Mutations in a minibinder designed against a LEA-2 domain protein

The target was the late embryogenesis abundant protein LEA-2 subgroup domain-containing protein from Phaseoleae.

Target sequence: MLWIVIKPVLPSFQLNSVTVSSLSTTSDGDLTATFDVAVNSRNPNANLTLSCESLEVTVWFGHRTIASASVGPFWLEGASESPVRARFGVDRKMFPRGVVNGVAQQQARGYVDFRVTLLARVRFWWHGAVRTRVRPLTFECYPLNIVFHSDDDNNSDTGRMEAPYECYVI

Starting binder sequence: DDDESDEEQARVLKEAAEKIKEILKGKDPAQIQSLKRFLQFAIDEGDQKESFEALLELVEEFN

Predicted structure:
Amino acid sequence: MLWIVIKPVLPSFQLNSVTVSSLSTTSDGDLTATFDVAVNSRNPNANLTLSCESLEVTVWFGHRTIASASVGPFWLEGASESPVRARFGVDRKMFPRGVVNGVAQQQARGYVDFRVTLLARVRFWWHGAVRTRVRPLTFECYPLNIVFHSDDDNNSDTGRMEAPYECYVI
Amino acid sequence: DDDESDEEQARVLKEAAEKIKEILKGKDPAQIQSLKRFLQFAIDEGDQKESFEALLELVEEFN
Repeated sequence: MLWIVIKPVLPSFQLNSVTVSSLSTTSDGDLTATFDVAVNSRNPNANLTLSCESLEVTVWFGHRTIASASVGPFWLEGASESPVRARFGVDRKMFPRGVVNGVAQQQARGYVDFRVTLLARVRFWWHGAVRTRVRPLTFECYPLNIVFHSDDDNNSDTGRMEAPYECYVI
Repeated sequence: DDDESDEEQARVLKEAAEKIKEILKGKDPAQIQSLKRFLQFAIDEGDQKESFEALLELVEEFN
């Protein structure tokens, strides 16, 4: 049985976990939050190697960027996966009142809808001999429900993603 | 480190051609087809089109 050689396929990304800690808002319009994001990067191409020069992880609330960080460089061998982790945040940073109030209202309900985007700068390599230029790829991981457990002393300031989420290219 | 000069791209192309010739000495049809598909993918994406077209012409010599 002859198998047809499959065209190169873009890498895929899954959010394995997102933890938001120290989430707090102030009446002055300040937001504090620490994000710990674990991403599983997959290269489905058995006969290609991918290099990711950088993976920029950005957290949004609504249409506003909250925080971002870049990870890398790293390699994805043929048909392999690589876990990637980023920890980043903001400390008492001022945001528009709609953002701060929206976050506070959702946190009080026990969950916050964040959006995550990934900007991956990748090269495709054929047997170490031929490579492409760096190609920017953007992925979106929304909706992302971050669930906060209610404690008996105060609203919880630590929240977690309920289940892994596959991101999609945009 | 993002974009390369024309001189650097020429050096990368020459190195790629030499490595291709070495890998394809055995004229394995699966490797030849795999490389052709990779080069066409890069051409279709608009990435260094003239360079990859030159490499594709080189690869045709191994058929």

All structures and binding outcomes described here were computational predictions, and none was measured.

(1) For the mutant with tyrosine in place of binder Leu35, predicted affinity fell far below that of the parent, here the starting design. Leu35, in helix 2, had packed against target Trp126, whereas the mutant could not be placed on the target with confidence. The larger, more polar phenol side chain may not have fitted beside the indole ring. The parent was retained.

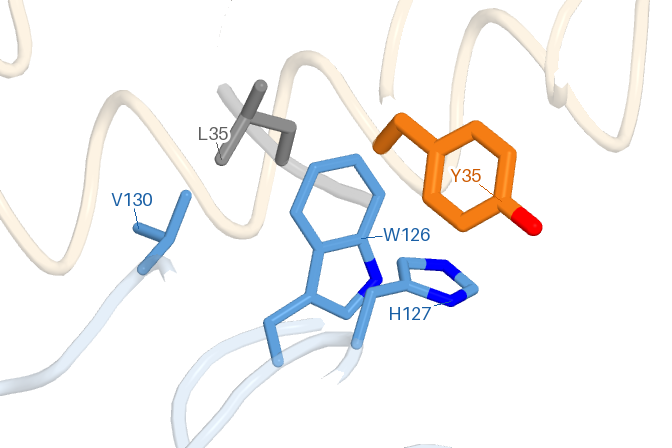
Tyrosine (orange) in place of binder Leu35 (gray), with target Trp126, His127 and Val130 (blue). Only one of the repeated predictions is pictured each time, with dashes for its possible hydrogen bonds; only those that persist from model to model count as bonds in the text.

(2) Tryptophan in place of Leu24 was predicted to give a much worse binder. This helix 1 leucine had only grazed target Trp126, and no reliable complex was obtained for the mutant. With so little direct contact at stake, the bulky indole may instead have disturbed the packing of the binder's own helices. The mutation was discarded.

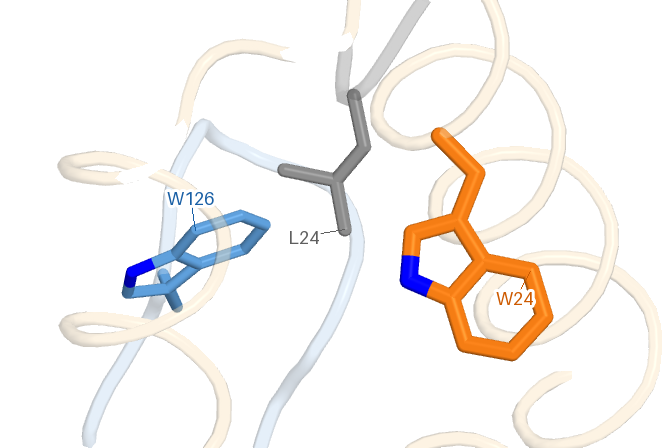
Tryptophan in place of binder Leu24, with target Trp126.

(3) Here tyrosine in place of Phe38 was examined together with phenylalanine in place of Leu39, and modelled binding was greatly diminished. Both positions lay in helix 2. Phe38 had nestled among target Leu48, Phe124, Trp126, Val130 and Thr132, while Leu39 had made marginal contact with target Val130. The mutant had no dependable binding mode. Burying a hydroxyl in this largely nonpolar patch could have been costly, but crowding by the new ring at position 39 was also possible. Neither mutation was kept.

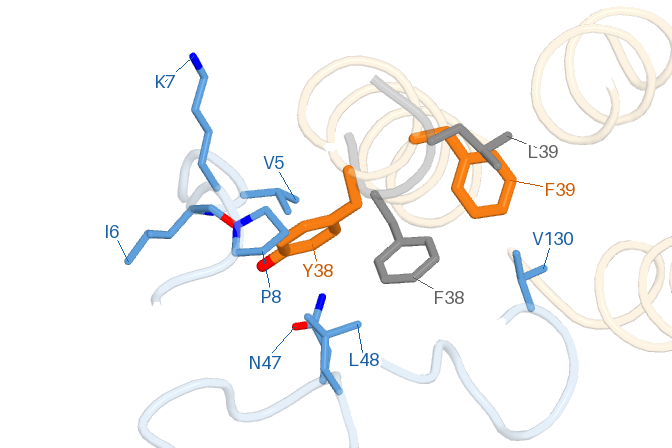
Tyrosine in place of binder Phe38 and phenylalanine in place of Leu39, superimposed on the parent's pose, with target residues including Pro8, Asn47, Leu48 and Val130.

(4) When it came to leucine in place of Glu45, predicted binding improved. The helix 2 glutamate had formed a salt bridge with target Arg135. Leucine instead packed against target Phe124 and Arg135, and its backbone hydrogen-bonded to the arginine. Binder Phe41 also gained contact with target Val9 and Leu10, and binder Gln31 with target Trp126, although binder Asp47 lost its contacts with target Thr132 and Arg133. Nonpolar packing against the phenyl ring and the arginine side chain apparently outweighed the charge pair. This mutant became the parent.

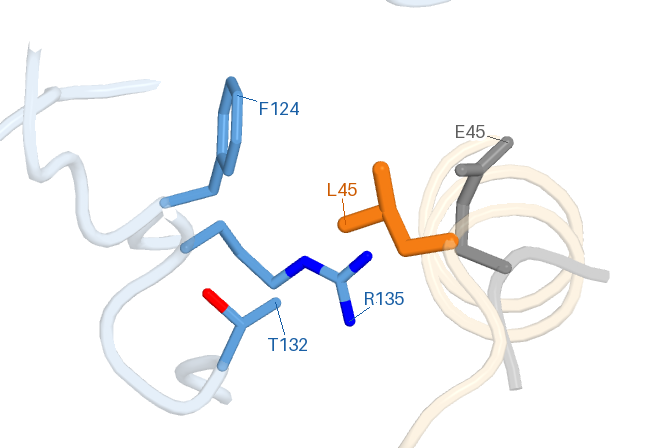
Leucine in place of binder Glu45, with target Phe124, Thr132 and Arg135.

(5) Introducing asparagine in place of Arg37 and methionine in place of Ala42, both in helix 2, gave looser predicted binding. Asn37 kept the contact with target Lys7, removed the positive charge beside it and hydrogen-bonded to the backbone of target Val5. Ala42 had scarcely reached target Thr132, whereas methionine packed against both Thr132 and Phe124. Meanwhile, binder Leu45 exchanged its contact with target Phe124 for one with Leu10. Methionine may therefore have displaced a useful interaction, although the two mutations were not separated. The parent was unchanged.

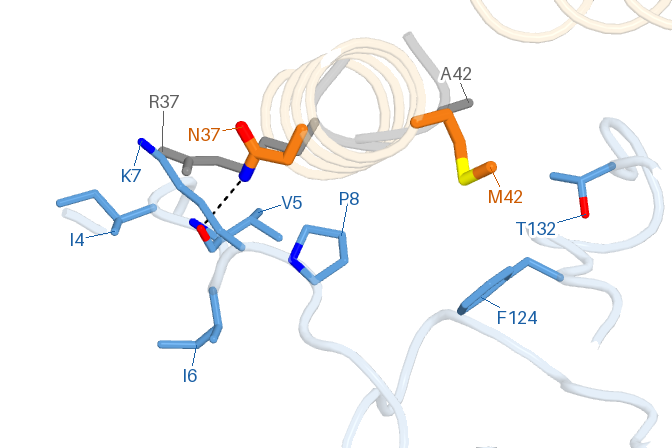
Asparagine in place of binder Arg37 and methionine in place of Ala42, with target Ile4 to Pro8, Phe124 and Thr132.

(6) When tyrosines were introduced in place of Arg37 and Leu55, computed binding stayed about the same. Tyr37 lay along target Val5, Ile6, Lys7 and Pro8, where arginine had touched only Lys7. In helix 3, Leu55 had brushed target Val130, and Tyr55 made no consistent target contact. Binder Leu45 also stopped packing against target Arg135. The broader contact at position 37 may have been worth little, or may have been offset by the second mutation. The pair was not carried forward.

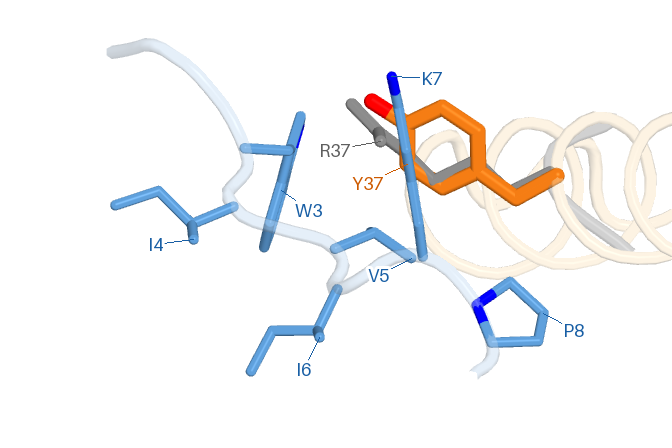
Tyrosine in place of binder Arg37, with target Trp3 to Pro8.

(7) For the mutant with tyrosine in place of Phe41 and threonine in place of Asp47, predicted affinity fell sharply. Phe41, in helix 2, had spanned target Pro8, Val9, Leu10 and Phe124, of which tyrosine retained only Phe124. The loop residue Asp47 had formed a salt bridge with target Arg135 in this parent, but threonine found no stable partner. The backbone hydrogen bond from binder Leu45 to that arginine was also lost. A poorly accommodated hydroxyl, the missing charge or both could have been responsible. Both mutations were dropped.

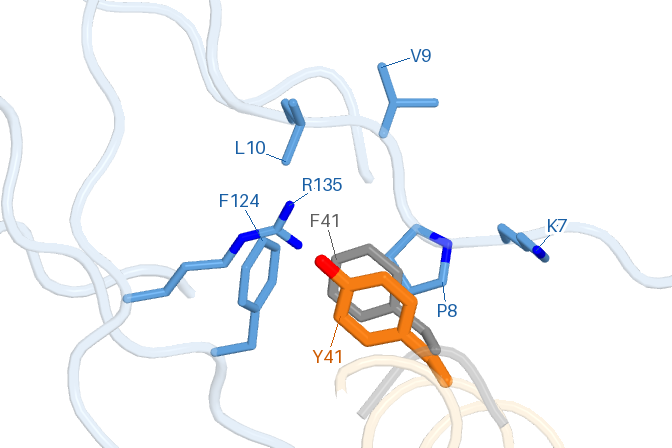
Tyrosine in place of binder Phe41, with target Lys7 to Leu10, Phe124 and Arg135.

(8) Glutamate in place of Val12 was predicted to be a roughly neutral change. Valine, in helix 1, had packed against target Arg131, and glutamate formed a salt bridge with the same residue. Arginine offers both an aliphatic stem and a charged tip, and the two ways of engaging it seemed to be of similar value here. The parent kept Val12.

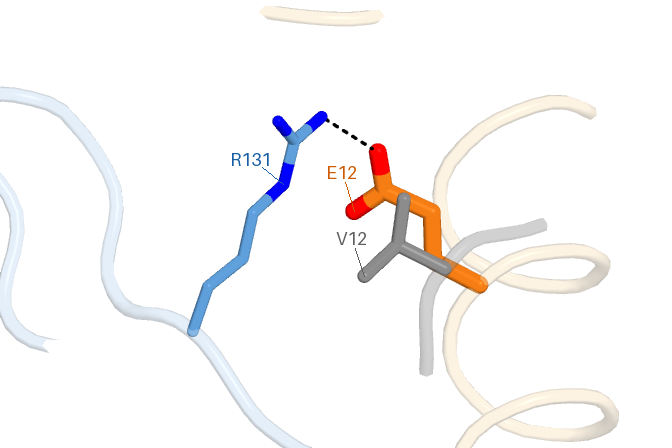
Glutamate in place of binder Val12, with target Arg131.

(9) Aspartate in place of Ser5 and glycine in place of Phe38 were examined together, and modelled binding was severely reduced. Ser5, in the N-terminal loop, had been at the fringe of target Arg133, while Phe38 had packed against target Leu48, Phe124, Trp126 and Val130. No credible arrangement of the mutant complex emerged. Glycine removes the aromatic ring and tends to destabilize helices, making it the likelier cause, though it was not tested alone. The parent was retained.

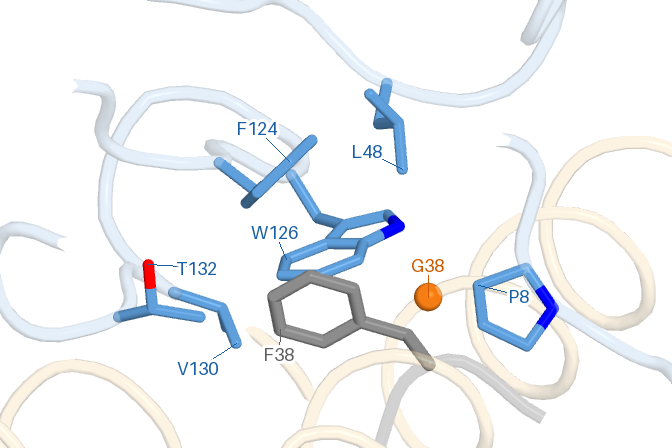
Glycine in place of binder Phe38, with target Pro8, Leu48, Phe124, Trp126, Val130 and Thr132.

(10) As for aspartate in place of Leu45, predicted binding became far worse. Aspartate formed a salt bridge with target Arg135 but gave up leucine's packing against target Phe124 and Arg135, along with the backbone hydrogen bond. Binder Phe41 also lost target Val9 and Leu10. This largely reversed the gains of mutant 4 and supported the inference that nonpolar packing mattered more here than complementary charge. Leu45 was kept.

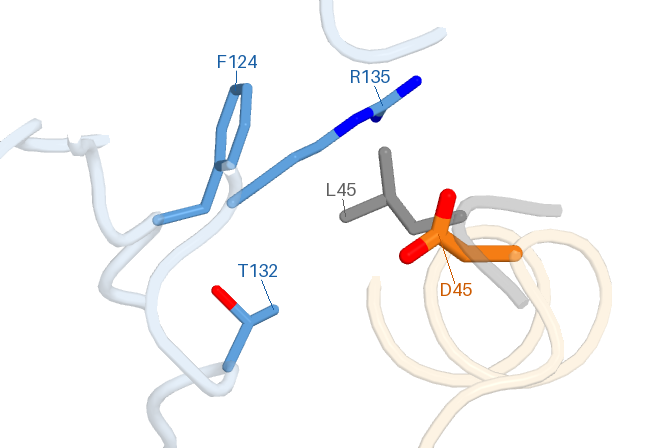
Aspartate in place of binder Leu45, with target Phe124, Thr132 and Arg135.

(11) Introducing tyrosine in place of Ile20 and glutamine in place of Asp47 led to much looser computed binding. Ile20, in helix 1, had rested on target Val130; tyrosine contacted target Trp126 instead, and the neighbouring binder Lys19 lost target Ala129. Gln47 packed against target Arg133 but lacked aspartate's salt bridge to Arg135. Mutant 7 had also lost that bridge, but each had a second mutation, so the contribution of Asp47 remained unresolved. Neither mutation was adopted.

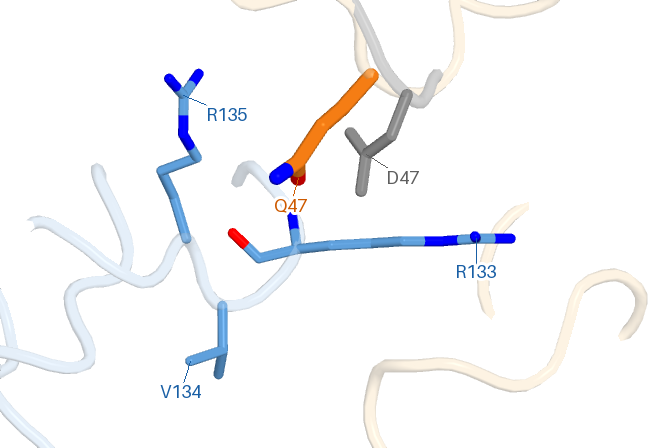
Glutamine in place of binder Asp47, with target Arg133, Val134 and Arg135.

(12) When asparagine was introduced in place of Glu8 and lysine in place of Leu45, predicted binding weakened greatly. Glu8, in helix 1, had only lightly touched target Arg131, whereas Leu45 had engaged target Phe124 and Arg135. The mutant's position on the target was uncertain. Lysine would have brought a positive charge near Arg135 while sacrificing leucine's fit, a plausible explanation that did not exclude an effect of Asn8. The parent stood.

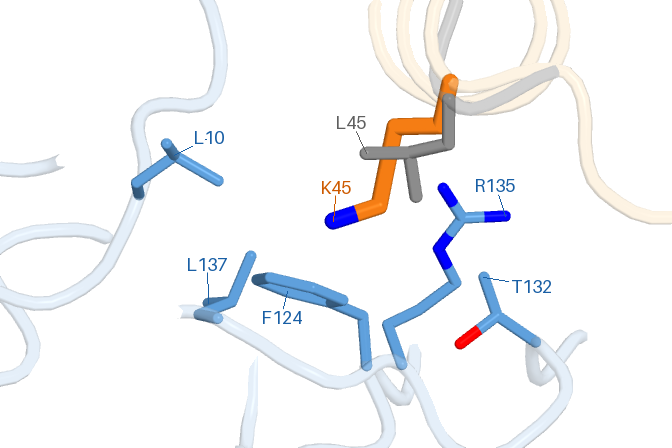
Lysine in place of binder Leu45, superimposed on the parent's pose, with target Leu10, Phe124, Thr132, Arg135 and Leu137.

(13) For the mutant with alanine in place of Leu35 and tryptophan in place of Arg37, predicted affinity rose. Alanine preserved the contact with target Trp126 using a smaller side chain. Tryptophan removed the like charge near target Lys7 and extended across target Val5, Ile6, Lys7 and Pro8. In helix 1, binder Lys19 gained target His127 and Val130, and binder Ile23 also reached His127, while binder Gln31 and Gln48 lost some contacts. Less bulk at position 35 may have let helix 1 settle closer, and the indole may have added useful packing, but neither could be credited alone. This mutant became the parent.

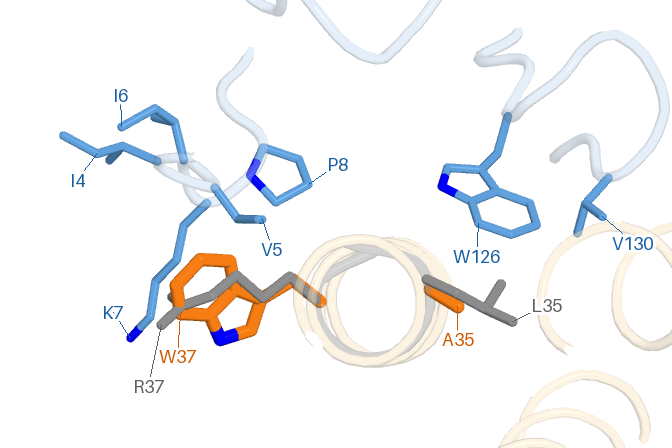
Alanine in place of binder Leu35 and tryptophan in place of Arg37, with target Ile4 to Pro8, Trp126 and Val130.

(14) Glutamine in place of Leu55 was expected to make a far worse binder. The helix 3 leucine had made only glancing contact with target Val130, and glutamine had no persistent target contact, so direct interactions did not explain the size of the effect. However, binder Ile20 shifted from target Val130 to Trp126, and binder Lys19 and Ile23 lost target Ala129 and His127, respectively. Leu55 may thus have supported helix 1 from within the binder's core. It was retained.

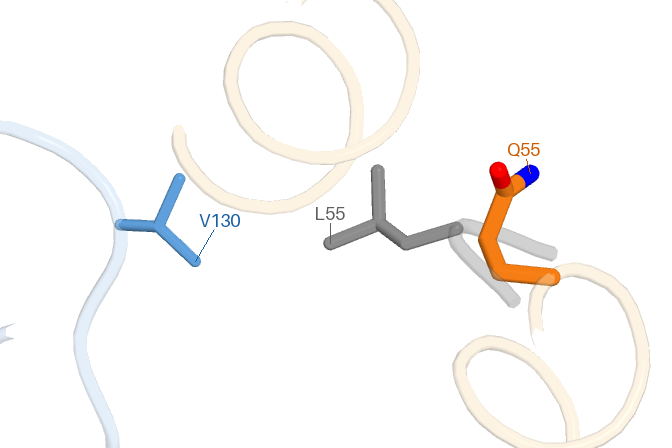
Glutamine in place of binder Leu55, with target Val130.

(15) Here asparagine in place of Trp37 was examined, and modelled binding was essentially unaffected. Of the target stretch from Val5 to Pro8, asparagine touched only Lys7, while binder Pro29 and Gln33 gained contact with target Trp3. The broad indole contact therefore appeared dispensable. By inference, mutant 13 may have owed more to Ala35 or to removal of the arginine, and mutant 5 may have suffered mainly from Met42. The parent kept Trp37.

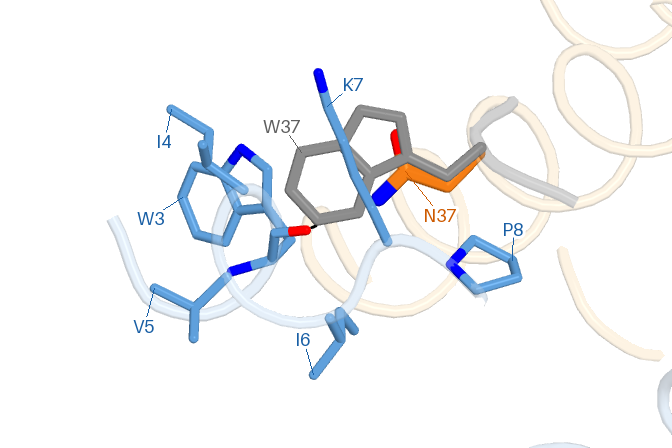
Asparagine in place of binder Trp37, with target Trp3 to Pro8.

(16) In the case of asparagine in place of Asp2 and serine in place of Glu8, predicted binding worsened. Asp2, in the N-terminal loop, had hardly touched target Val134, but Glu8 had formed a salt bridge with target Arg131 in this parent. Neither replacement held a stable target contact, and binder Lys19 lost target His127 and Val130. Removing two negative charges near an arginine-rich surface plausibly reduced electrostatic attraction, although their separate shares were unknown. The mutant was set aside.

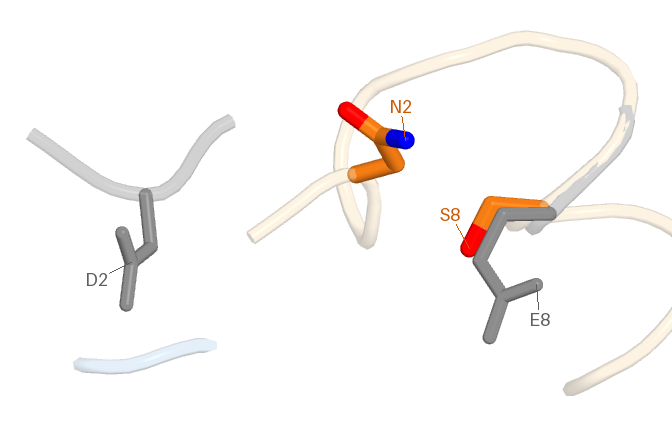
Asparagine in place of binder Asp2 and serine in place of Glu8, with the parent superimposed on the mutant's pose and no target residue near enough to be drawn.

(17) Introducing glutamate in place of Asp3 left computed binding steady. Asp3, in the N-terminal loop, had formed a salt bridge with target Arg133. Glu3 made no lasting contact, but the adjacent binder Glu4 took up a bridge to the same arginine. Neighbouring acidic residues in this loop seemed able to substitute for one another. The parent was unchanged.

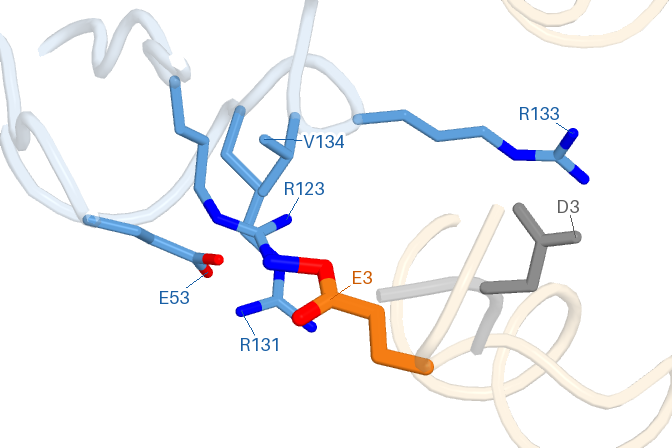
Glutamate in place of binder Asp3, with target Glu53, Arg123, Arg131, Arg133 and Val134.

(18) When tyrosines were introduced in place of Phe38 and Asp47, predicted binding weakened drastically. Phe38 had occupied the patch formed by target Leu48, Phe124, Trp126, Val130 and Thr132. In this parent, Asp47 had packed against target Thr132 and Arg133 and hydrogen-bonded to the latter's backbone. As with mutant 3, no trustworthy complex was obtained. Their shared Tyr38 suggested that the patch tolerated a hydroxyl poorly, although both carried a second mutation. Neither tyrosine was kept.

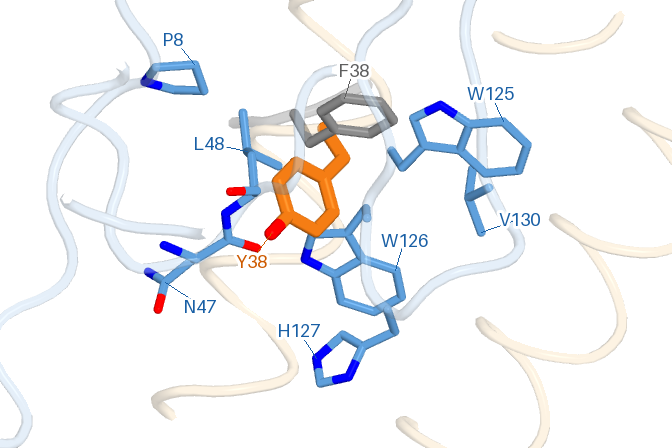
Tyrosine in place of binder Phe38, superimposed on the parent's pose, with target residues including Pro8, Leu48, Trp126 and Val130.

(19) For the mutant with glutamate in place of Ala35, predicted affinity fell steeply. Alanine had packed against target Trp126, and the mutant could not be positioned reliably. A carboxylate pressed against the indole would probably have shed water without gaining a charged partner. Together with mutant 1, this suggested that the site accepted aliphatic side chains but neither a bulky phenol nor a negative charge. Ala35 was retained.

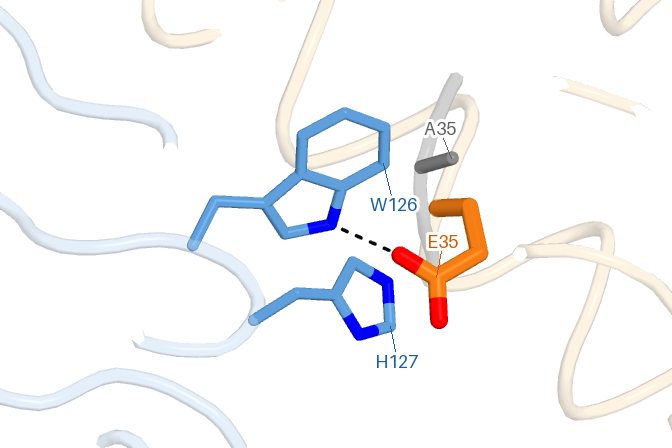
Glutamate in place of binder Ala35, with target Trp126 and His127.

The best design overall was mutant 13, which carried alanine in place of Leu35, tryptophan in place of Arg37 and leucine in place of Glu45. It was predicted to bind far better than the starting design, and its interface was modelled with confidence.

Final binder sequence: DDDESDEEQARVLKEAAEKIKEILKGKDPAQIQSAKWFLQFAIDLGDQKESFEALLELVEEFN

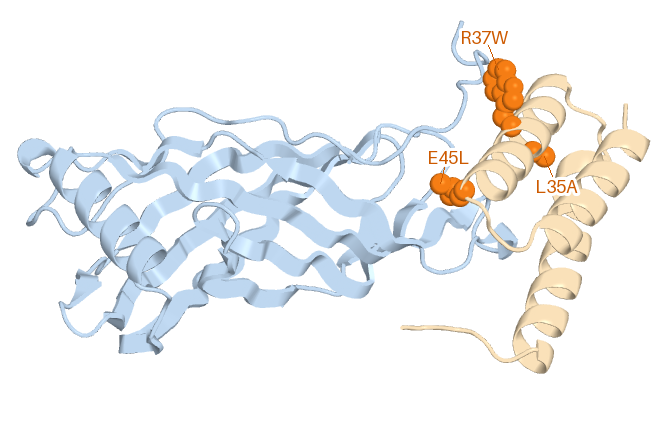
The whole final complex, with the target in pale blue, the binder in pale orange and the side chains that differ from the starting design as orange spheres.

Overall, the predictions favored a nonpolar face on binder helix 2. Phenylalanine at position 38 covered the patch around target Phe124, Trp126 and Val130, and phenylalanine at position 41 reached from target Pro8, Val9 and Leu10 to Phe124. Position 45 favored leucine over either acidic residue, despite the nearby target Arg135. Position 35 suited an aliphatic residue against target Trp126, with alanine in the best design, whereas position 37 accepted uncharged side chains as different as tryptophan and asparagine beside target Lys7.

Around this face, the predictions favored keeping binder Ile20 against target Val130, leucine at binder position 55 and aspartate at position 47, although the evidence for positions 20 and 47 came only from double mutants. They also favored an acidic binder N-terminal region facing target Arg123, Arg131 and Arg133. They disfavored tryptophan at binder position 24, tyrosine or glutamate at 35, charge at 45 and glutamine at 55, as well as every combination that replaced Phe38 or Phe41, even with tyrosine.